# Shaping a nanobody against a Copia-like domain

The target is a retrotransposon Copia-like N-terminal domain-containing protein from Saliceae, possibly just one domain of it. The binder is a 120-residue nanobody, numbered sequentially, as is the target. Every structure and outcome here is computed, and none comes from an experiment.

Target: MADVPEEKSAGNASIPPQYIPVSNTKFEVEKFDGKGNFGMWKCEVMDMLVQMNLDFTLEDKPEDLDEKSWERINRLACSSIRLCLVKDQKYAFSEQNSAKELWQALEDKFMKKSIENRLYFHE

Starting design: QVQLQESGGGLVQAGGSLRLSCAASGSNFIIILSGWYRQAPGKQRELLASIVVYGLTDYADSVKDRFTISRDNAKNTVYLQINSLKPEDTAVYYCNSSAVASPFMNNDYWGQGTQVTVSS

In silico complex, binder last:
Amino acid sequence: MADVPEEKSAGNASIPPQYIPVSNTKFEVEKFDGKGNFGMWKCEVMDMLVQMNLDFTLEDKPEDLDEKSWERINRLACSSIRLCLVKDQKYAFSEQNSAKELWQALEDKFMKKSIENRLYFHE
Amino acid sequence: QVQLQESGGGLVQAGGSLRLSCAASGSNFIIILSGWYRQAPGKQRELLASIVVYGLTDYADSVKDRFTISRDNAKNTVYLQINSLKPEDTAVYYCNSSAVASPFMNNDYWGQGTQVTVSS
Repeated sequence: MADVPEEKSAGNASIPPQYIPVSNTKFEVEKFDGKGNFGMWKCEVMDMLVQMNLDFTLEDKPEDLDEKSWERINRLACSSIRLCLVKDQKYAFSEQNSAKELWQALEDKFMKKSIENRLYFHE
Repeated sequence: QVQLQESGGGLVQAGGSLRLSCAASGSNFIIILSGWYRQAPGKQRELLASIVVYGLTDYADSVKDRFTISRDNAKNTVYLQINSLKPEDTAVYYCNSSAVASPFMNNDYWGQGTQVTVSS
């Protein structure tokens, strides 16, 4: 296996904060079963998406991105999110056609109740 | 697997310009982030410019006014236009790309480099 050498990829200190270099990593996120802590799971998935530079798919398509690339990238983001769900939850969220729709559907089902409970107990 | 091939280097006189290319090949991959680096003999490799698949760019201060990174997603190719070249720009220029071929895995790939030599 002739992999790219990683020992010399350090030293990005001269690059402004907007640059987020990606390294060879395998991401592990515990699958969400519909009953556990959604807020914690959501944060872990978001961290994965940020590290893969896929978090922009949770918003509208950037104007400067061609449609073919957007469709491929969006499919990847949707697949990545769905693979963080256990099987029955994965099937429950199989109809959304974009990462934005998928993310919103998950939040609609699991986050609104959690937010209401948090606000209630905070007072 | 993704393979990166740099091209466009060579010998050029001070004040000249070159356009470096980094072509990615392989099957079923998406390049999300690319960068251009250089390494002069006896020095550490330095990051010069980066570009994400949706067009956002970033540059090292030392080259900000002279270098321009761009991309052609249809050709899986990233470019570095290097203008107003100086002898201190002499180095091997490397392309790096982060590509995703499967969920949950980011892989960094490096080209073998292209030599840029700037004579006074």

The starting design sits across the target's helices and a neighboring strand. From CDR1, I30 rests against target R72, I73 and L76. From CDR2, V53 and Y54 cover target F56, with Y54 also reaching P62 and L65. Framework residues R71 and N73 hydrogen-bond to target D64 and D66.

In CDR3, P103 lies on target L76, S80 and L83, and F104 nestles against M48, L83 and C84. The backbones of F104 and N106 pair with target F27 and T25.

Each mutant is compared with the parent sequence, meaning the best design so far.

## 1. L33K/Y54R/D108G/Y109E

According to the structural model, L33K/Y54R/D108G/Y109E greatly decreases binding. No reliable pose emerges. In the parent, L33 touches target Y19 and Y54 covers target F56, P62 and L65, while D108 and Y109 do little at the interface. Putting charges on those greasy surfaces is a plausible cause.

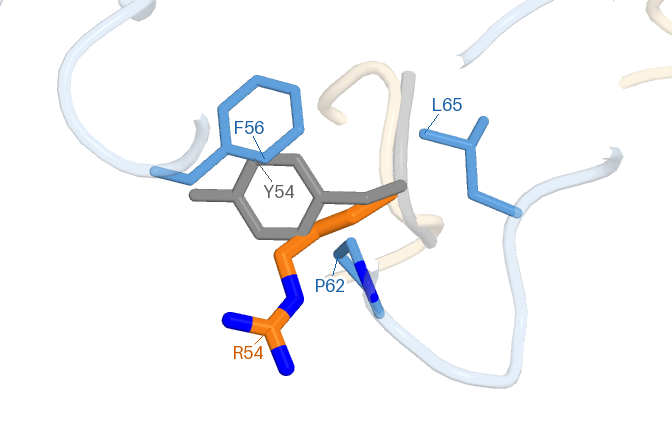
Y54R laid onto the parent's pose near target F56, P62 and L65, with the old side chain gray, the new one orange and target residues blue. These views use one predicted model apiece and draw its polar contacts as dashes; the text counts only contacts that most of the models share.

## 2. A101D/M105S/N106R

With A101D/M105S/N106R, predicted affinity increases. R106 keeps the asparagine's bonds to the backbones of target T25 and Q51. It loses target V22 but adds a hydrogen bond to T25 and leans on target M52, as suits a long side chain with a polar tip. D101 makes no steady contact and S105 only grazes the target.

The pose shifts, letting P103 reach target S79 and bond to S80 through its backbone. These edits carry forward together as the parent sequence.

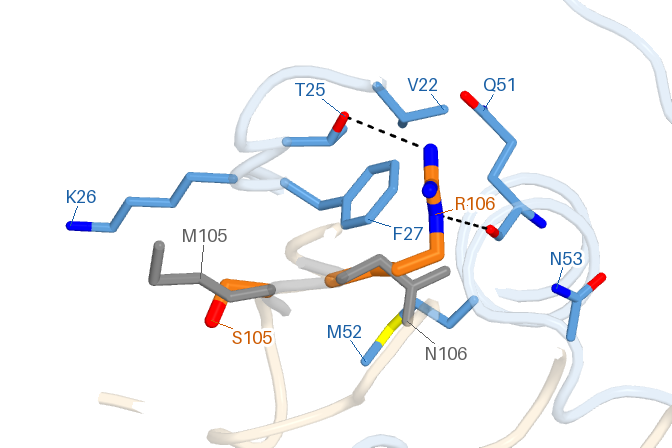
N106R and M105S near target T25, K26, Q51 and M52.

## 3. Y54H/S105Q/N107K

The sequence containing Y54H/S105Q/N107K is expected to bind much more loosely. The smaller, more polar H54 keeps target F56 but loses P62. K107 gives up the hydrogen bond to target N24, while Q105 settles against target K26. Binder R71, N73 and P103 also lose hydrogen bonds as the pose shifts, so the damage seems spread across the interface.

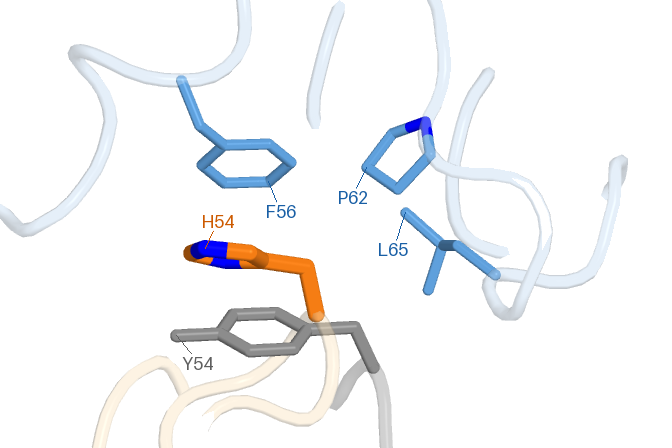
Y54H beside target F56, P62 and L65.

## 4. F104L/D108E

My guess is that F104L/D108E leaves binding about unchanged. Leucine preserves the backbone pairing with target F27 and the contacts with M48 and L83, trading C84 for S80. E108 gains a backbone bond with target S23, but R106 loses a bond to target T25. Gains and losses may cancel, and the parent stays.

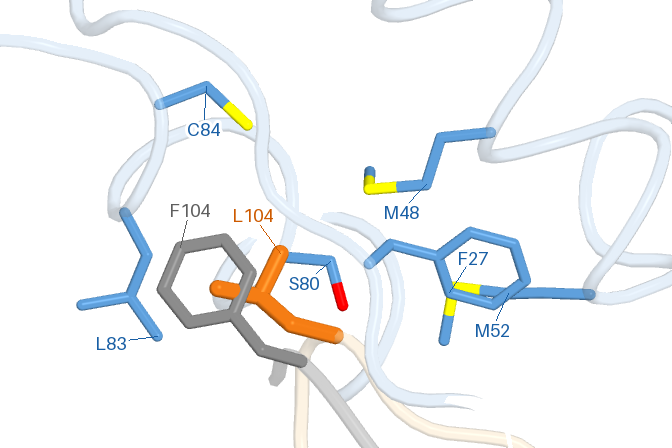
F104L among target F27, M48, S80, L83 and C84.

## 5. I30D/I32V/F104L/N107S

Against the parent sequence, I30D/I32V/F104L/N107S is predicted to make a far poorer binder, with no trustworthy pose. F104L was tolerated in mutant 4, and I32V and N107S trim residues touching target N53 and N24. I30D is the likeliest culprit, since it puts a charge where isoleucine meets the hydrophobic I73 and L76 of the target.

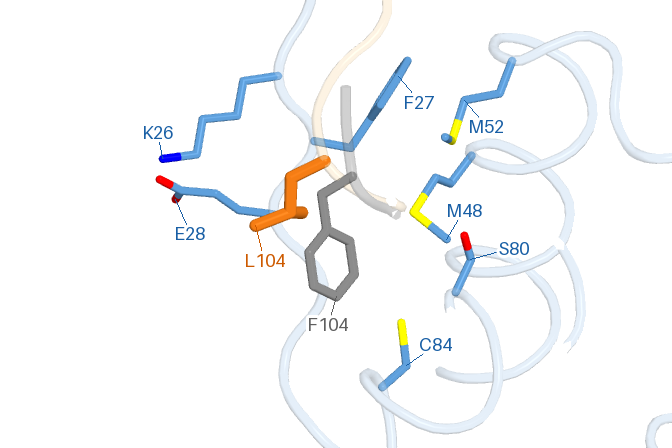
F104L laid onto the parent's pose near target F27, M48 and C84.

## 6. L33F/F104L

The L33F/F104L variant probably binds far worse. The model cannot place it with confidence. Given mutant 4, suspicion falls on L33F. Yet L33 only brushes target N53 in the parent, so its contacts do not explain the loss. The bulkier ring might disturb the binder's own loops.

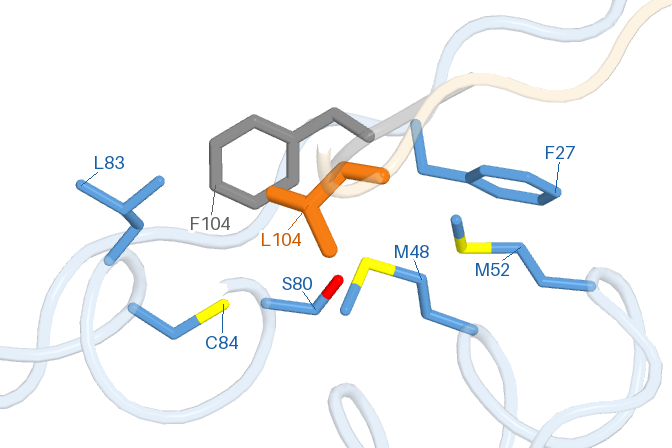
F104L laid onto the parent's pose near target M48, L83 and C84.

## 7. F104I/R106L

The structural model has F104I/R106L decreasing binding. Both positions keep their backbone pairing, but I104 loses target M48 and C84, touching K26 and L83 instead. Its early branch may fit the site poorly. L106 lies against target F27 and M52 but cannot supply arginine's side-chain hydrogen bonds. Binder R71 also lets go of target D64.

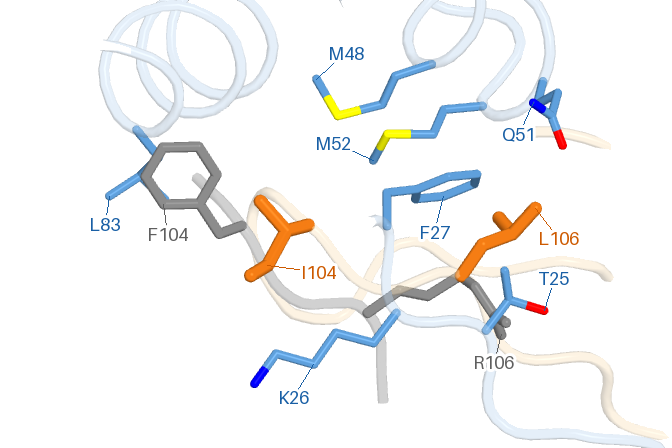
F104I and R106L near target T25, F27, M48, Q51 and L83.

## 8. S50G/P103G/F104W

With S50G/P103G/F104W, affinity will probably fall sharply. No dependable pose is found. Glycine removes the proline ring that sits on target S79, S80 and L83 and likely loosens CDR3, while tryptophan may be too large for the space by target M48. Binder S50 has no steady contact to lose.

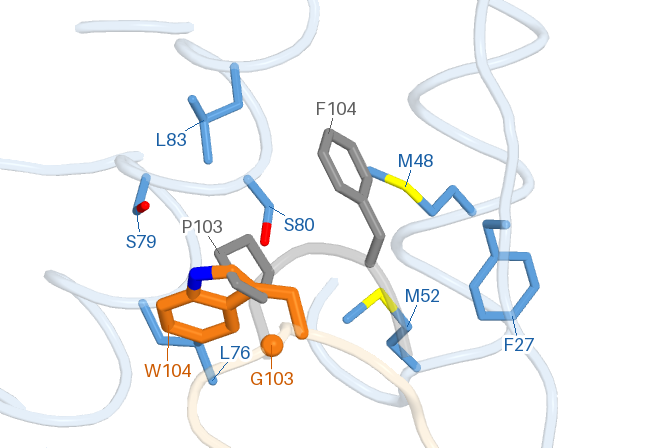
P103G and F104W laid onto the parent's pose near target M48, S79, S80 and L83.

## 9. I32V/V52M/N107S/D108E

The sequence containing I32V/V52M/N107S/D108E is predicted to bind more tightly. The binder's new M52 reaches target N53, which its valine did not, and V32 keeps touching that same residue. S107 retains the hydrogen bond to target N24, while E108 now bonds to target S23.

These additions may outweigh the lost bond between binder N73 and target D66. D108E brought no net gain in mutant 4, so it cannot simply take the credit. This mutant becomes the parent sequence.

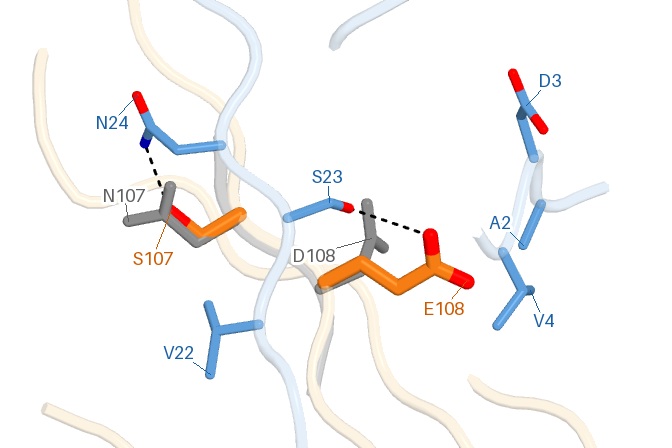
D108E and N107S near target S23 and N24, with the old binder laid onto the new pose.

## 10. L56K/V100L

I expect L56K/V100L to strengthen binding. Valine already touches target M52 and L76, and the longer leucine adds L54, apparently filling this hydrophobic patch better. P103 also regains target L76. Binder position 56 makes no steady contact before or after, which suggests V100L does the work, though it is not tested alone. Both edits join the parent sequence.

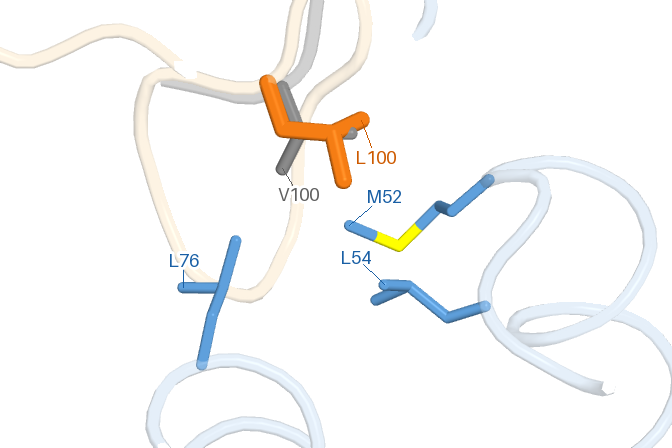
V100L against target M52, L54 and L76.

## 11. I30Q/Y54R/P103T/F104I

Compared with the parent, I30Q/Y54R/P103T/F104I is predicted to give a much poorer binder. It has no convincing pose. The edits alter hydrophobic anchors in every CDR: I30 on target I73 and L76, Y54 on target F56, and P103 and F104 around target L83. Any of them could be responsible.

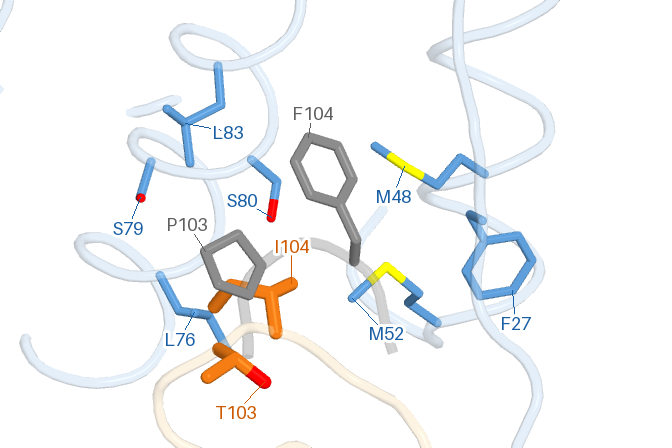
P103T and F104I laid onto the parent's pose near target M48, L76, S80 and L83.

## 12. Y54M/G55H/P103I/Y109M

The Y54M/G55H/P103I/Y109M variant probably binds much worse. It adopts a different pose, in which M54 keeps target F56 and P62 but swaps L65 for E59, and H55 bonds to target D64. M109, like the tyrosine, makes no steady contact. I103 loses all of proline's hold on the target helix, hinting that hydrophobicity cannot substitute for the ring's shape.

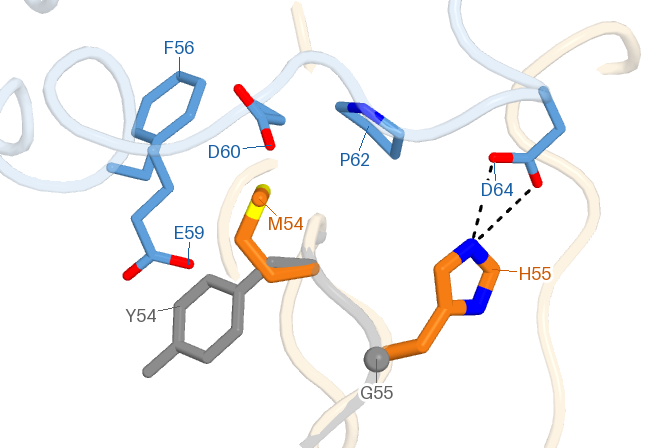
Y54M and G55H near target F56, E59, P62 and D64, with the old binder laid onto the new pose.

## 13. I30L/Y109D

According to the model, I30L/Y109D greatly decreases binding. L30 keeps target R72 and I73 but misses L76. The shifted pose also loosens P103 from target S79 and S80 and breaks R71's bond to the target D64 backbone. Isoleucine's branching may matter, although D109, which has no steady target contact, could instead unsettle CDR3.

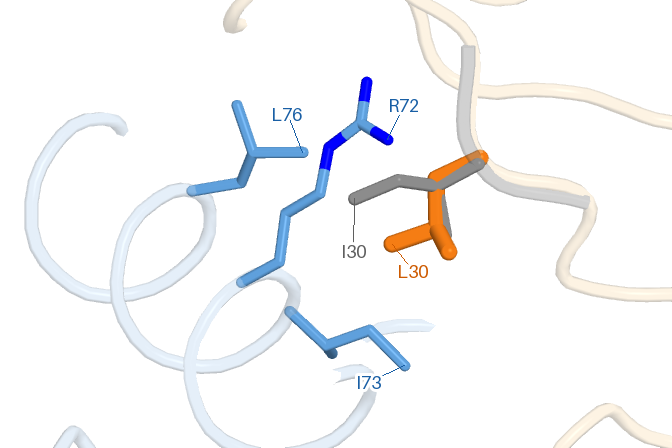
I30L near target R72, I73 and L76, with the old binder laid onto the new pose.

## 14. L33A/F104L/S107Y/E108D

With L33A/F104L/S107Y/E108D, affinity will probably stay about where it is. L104 again trades target C84 for S80, and A33 still just skims target N53. Y107 keeps the bond to target N24 and lies against it, while D108 pairs with the target S23 backbone. Gains along the strand may offset I30 losing target L76 and P103 losing its bond to target S80. The parent is kept.

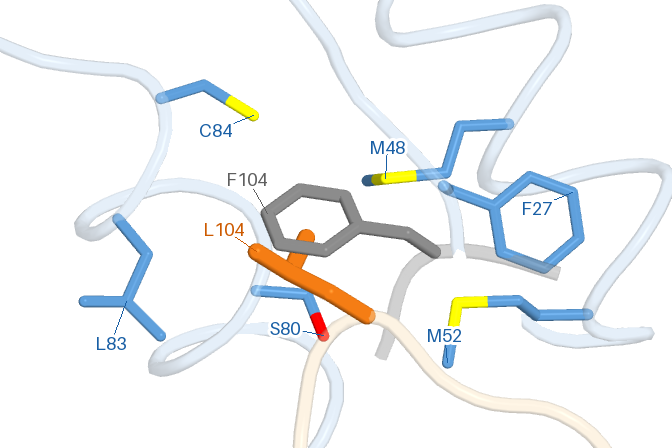
F104L beside target F27, M48, S80 and L83.

## 15. S105L/R106Q/S107T

The sequence containing S105L/R106Q/S107T is modelled as binding far more loosely. L105 touches target K26 just as serine does. However, the shorter Q106 loses the bond to the target Q51 backbone, and T107 loses the one to target N24. New contacts with target I20, V22 and S23 apparently cannot compensate.

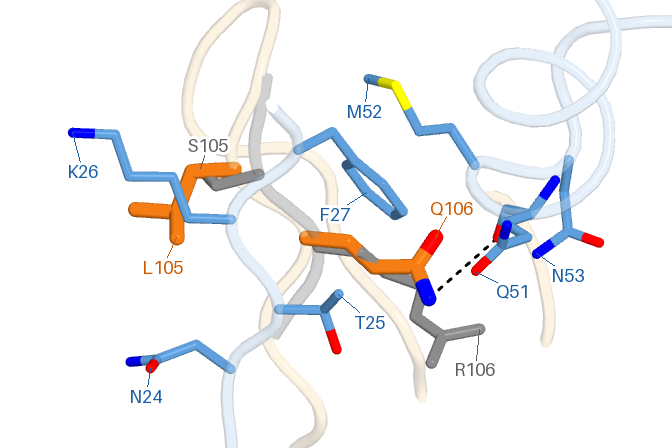
R106Q and S105L near target N24, T25, K26 and Q51.

## 16. L100Y/S105T/S107L

My prediction is that L100Y/S105T/S107L weakens binding greatly. Y100 bonds to the backbone of target M52 but loses L54. T105 leaves target K26, and L107, lacking a polar group, trades the target N24 bond for contact with P21. Binder I30, V53 and R71 also lose contacts, perhaps because the larger side chains push the pose aside.

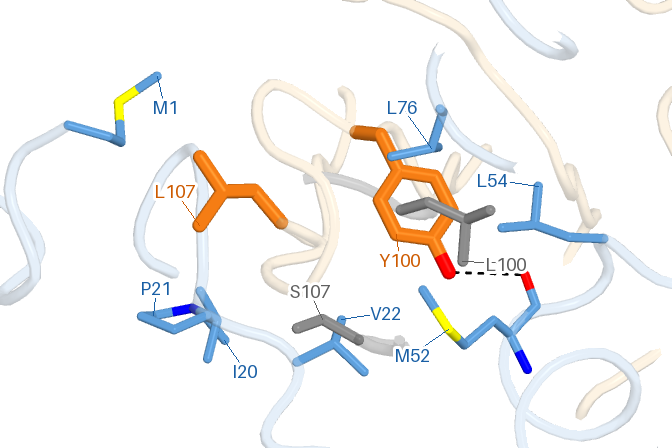
L100Y and S107L near target P21, M52, L54 and L76.

## What the target wants

The best design is mutant 10, predicted to bind far better than the start and with a confidently modelled interface. It carries I32V/V52M/L56K/V100L/A101D/M105S/N106R/N107S/D108E.

Final design: QVQLQESGGGLVQAGGSLRLSCAASGSNFIIVLSGWYRQAPGKQRELLASIMVYGKTDYADSVKDRFTISRDNAKNTVYLQINSLKPEDTAVYYCNSSALDSPFSRSEYWGQGTQVTVSS

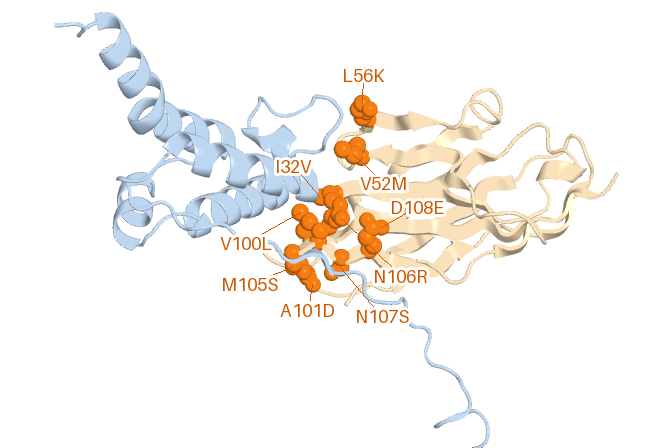
The final complex, with the target pale blue, the binder pale orange and side chains that differ from the start as orange spheres.

The predictions favor closely fitted hydrophobic side chains at the core. Binder I30 covers target I73 and L76, V53 and Y54 cover target F56, and L100 fills the patch of target M52, L54 and L76. P103 lies along the target helix, and position 104 takes phenylalanine or leucine against target M48 and L83.

Around that core, they favor hydrogen bonds. CDR3's backbone pairs with target T25 and F27, R106 reaches the target Q51 backbone, and position 107 does best with a polar group that reaches target N24. Framework R71 holds target D64, adding a salt bridge in the final model.

Because the edits come in groups, individual blame remains uncertain. Still, the predictions argue against replacing binder I30, Y54, P103 or Y109, against isoleucine or tryptophan at 104, against lysine or phenylalanine at 33, and against giving up the hydrogen bonds at 106 and 107.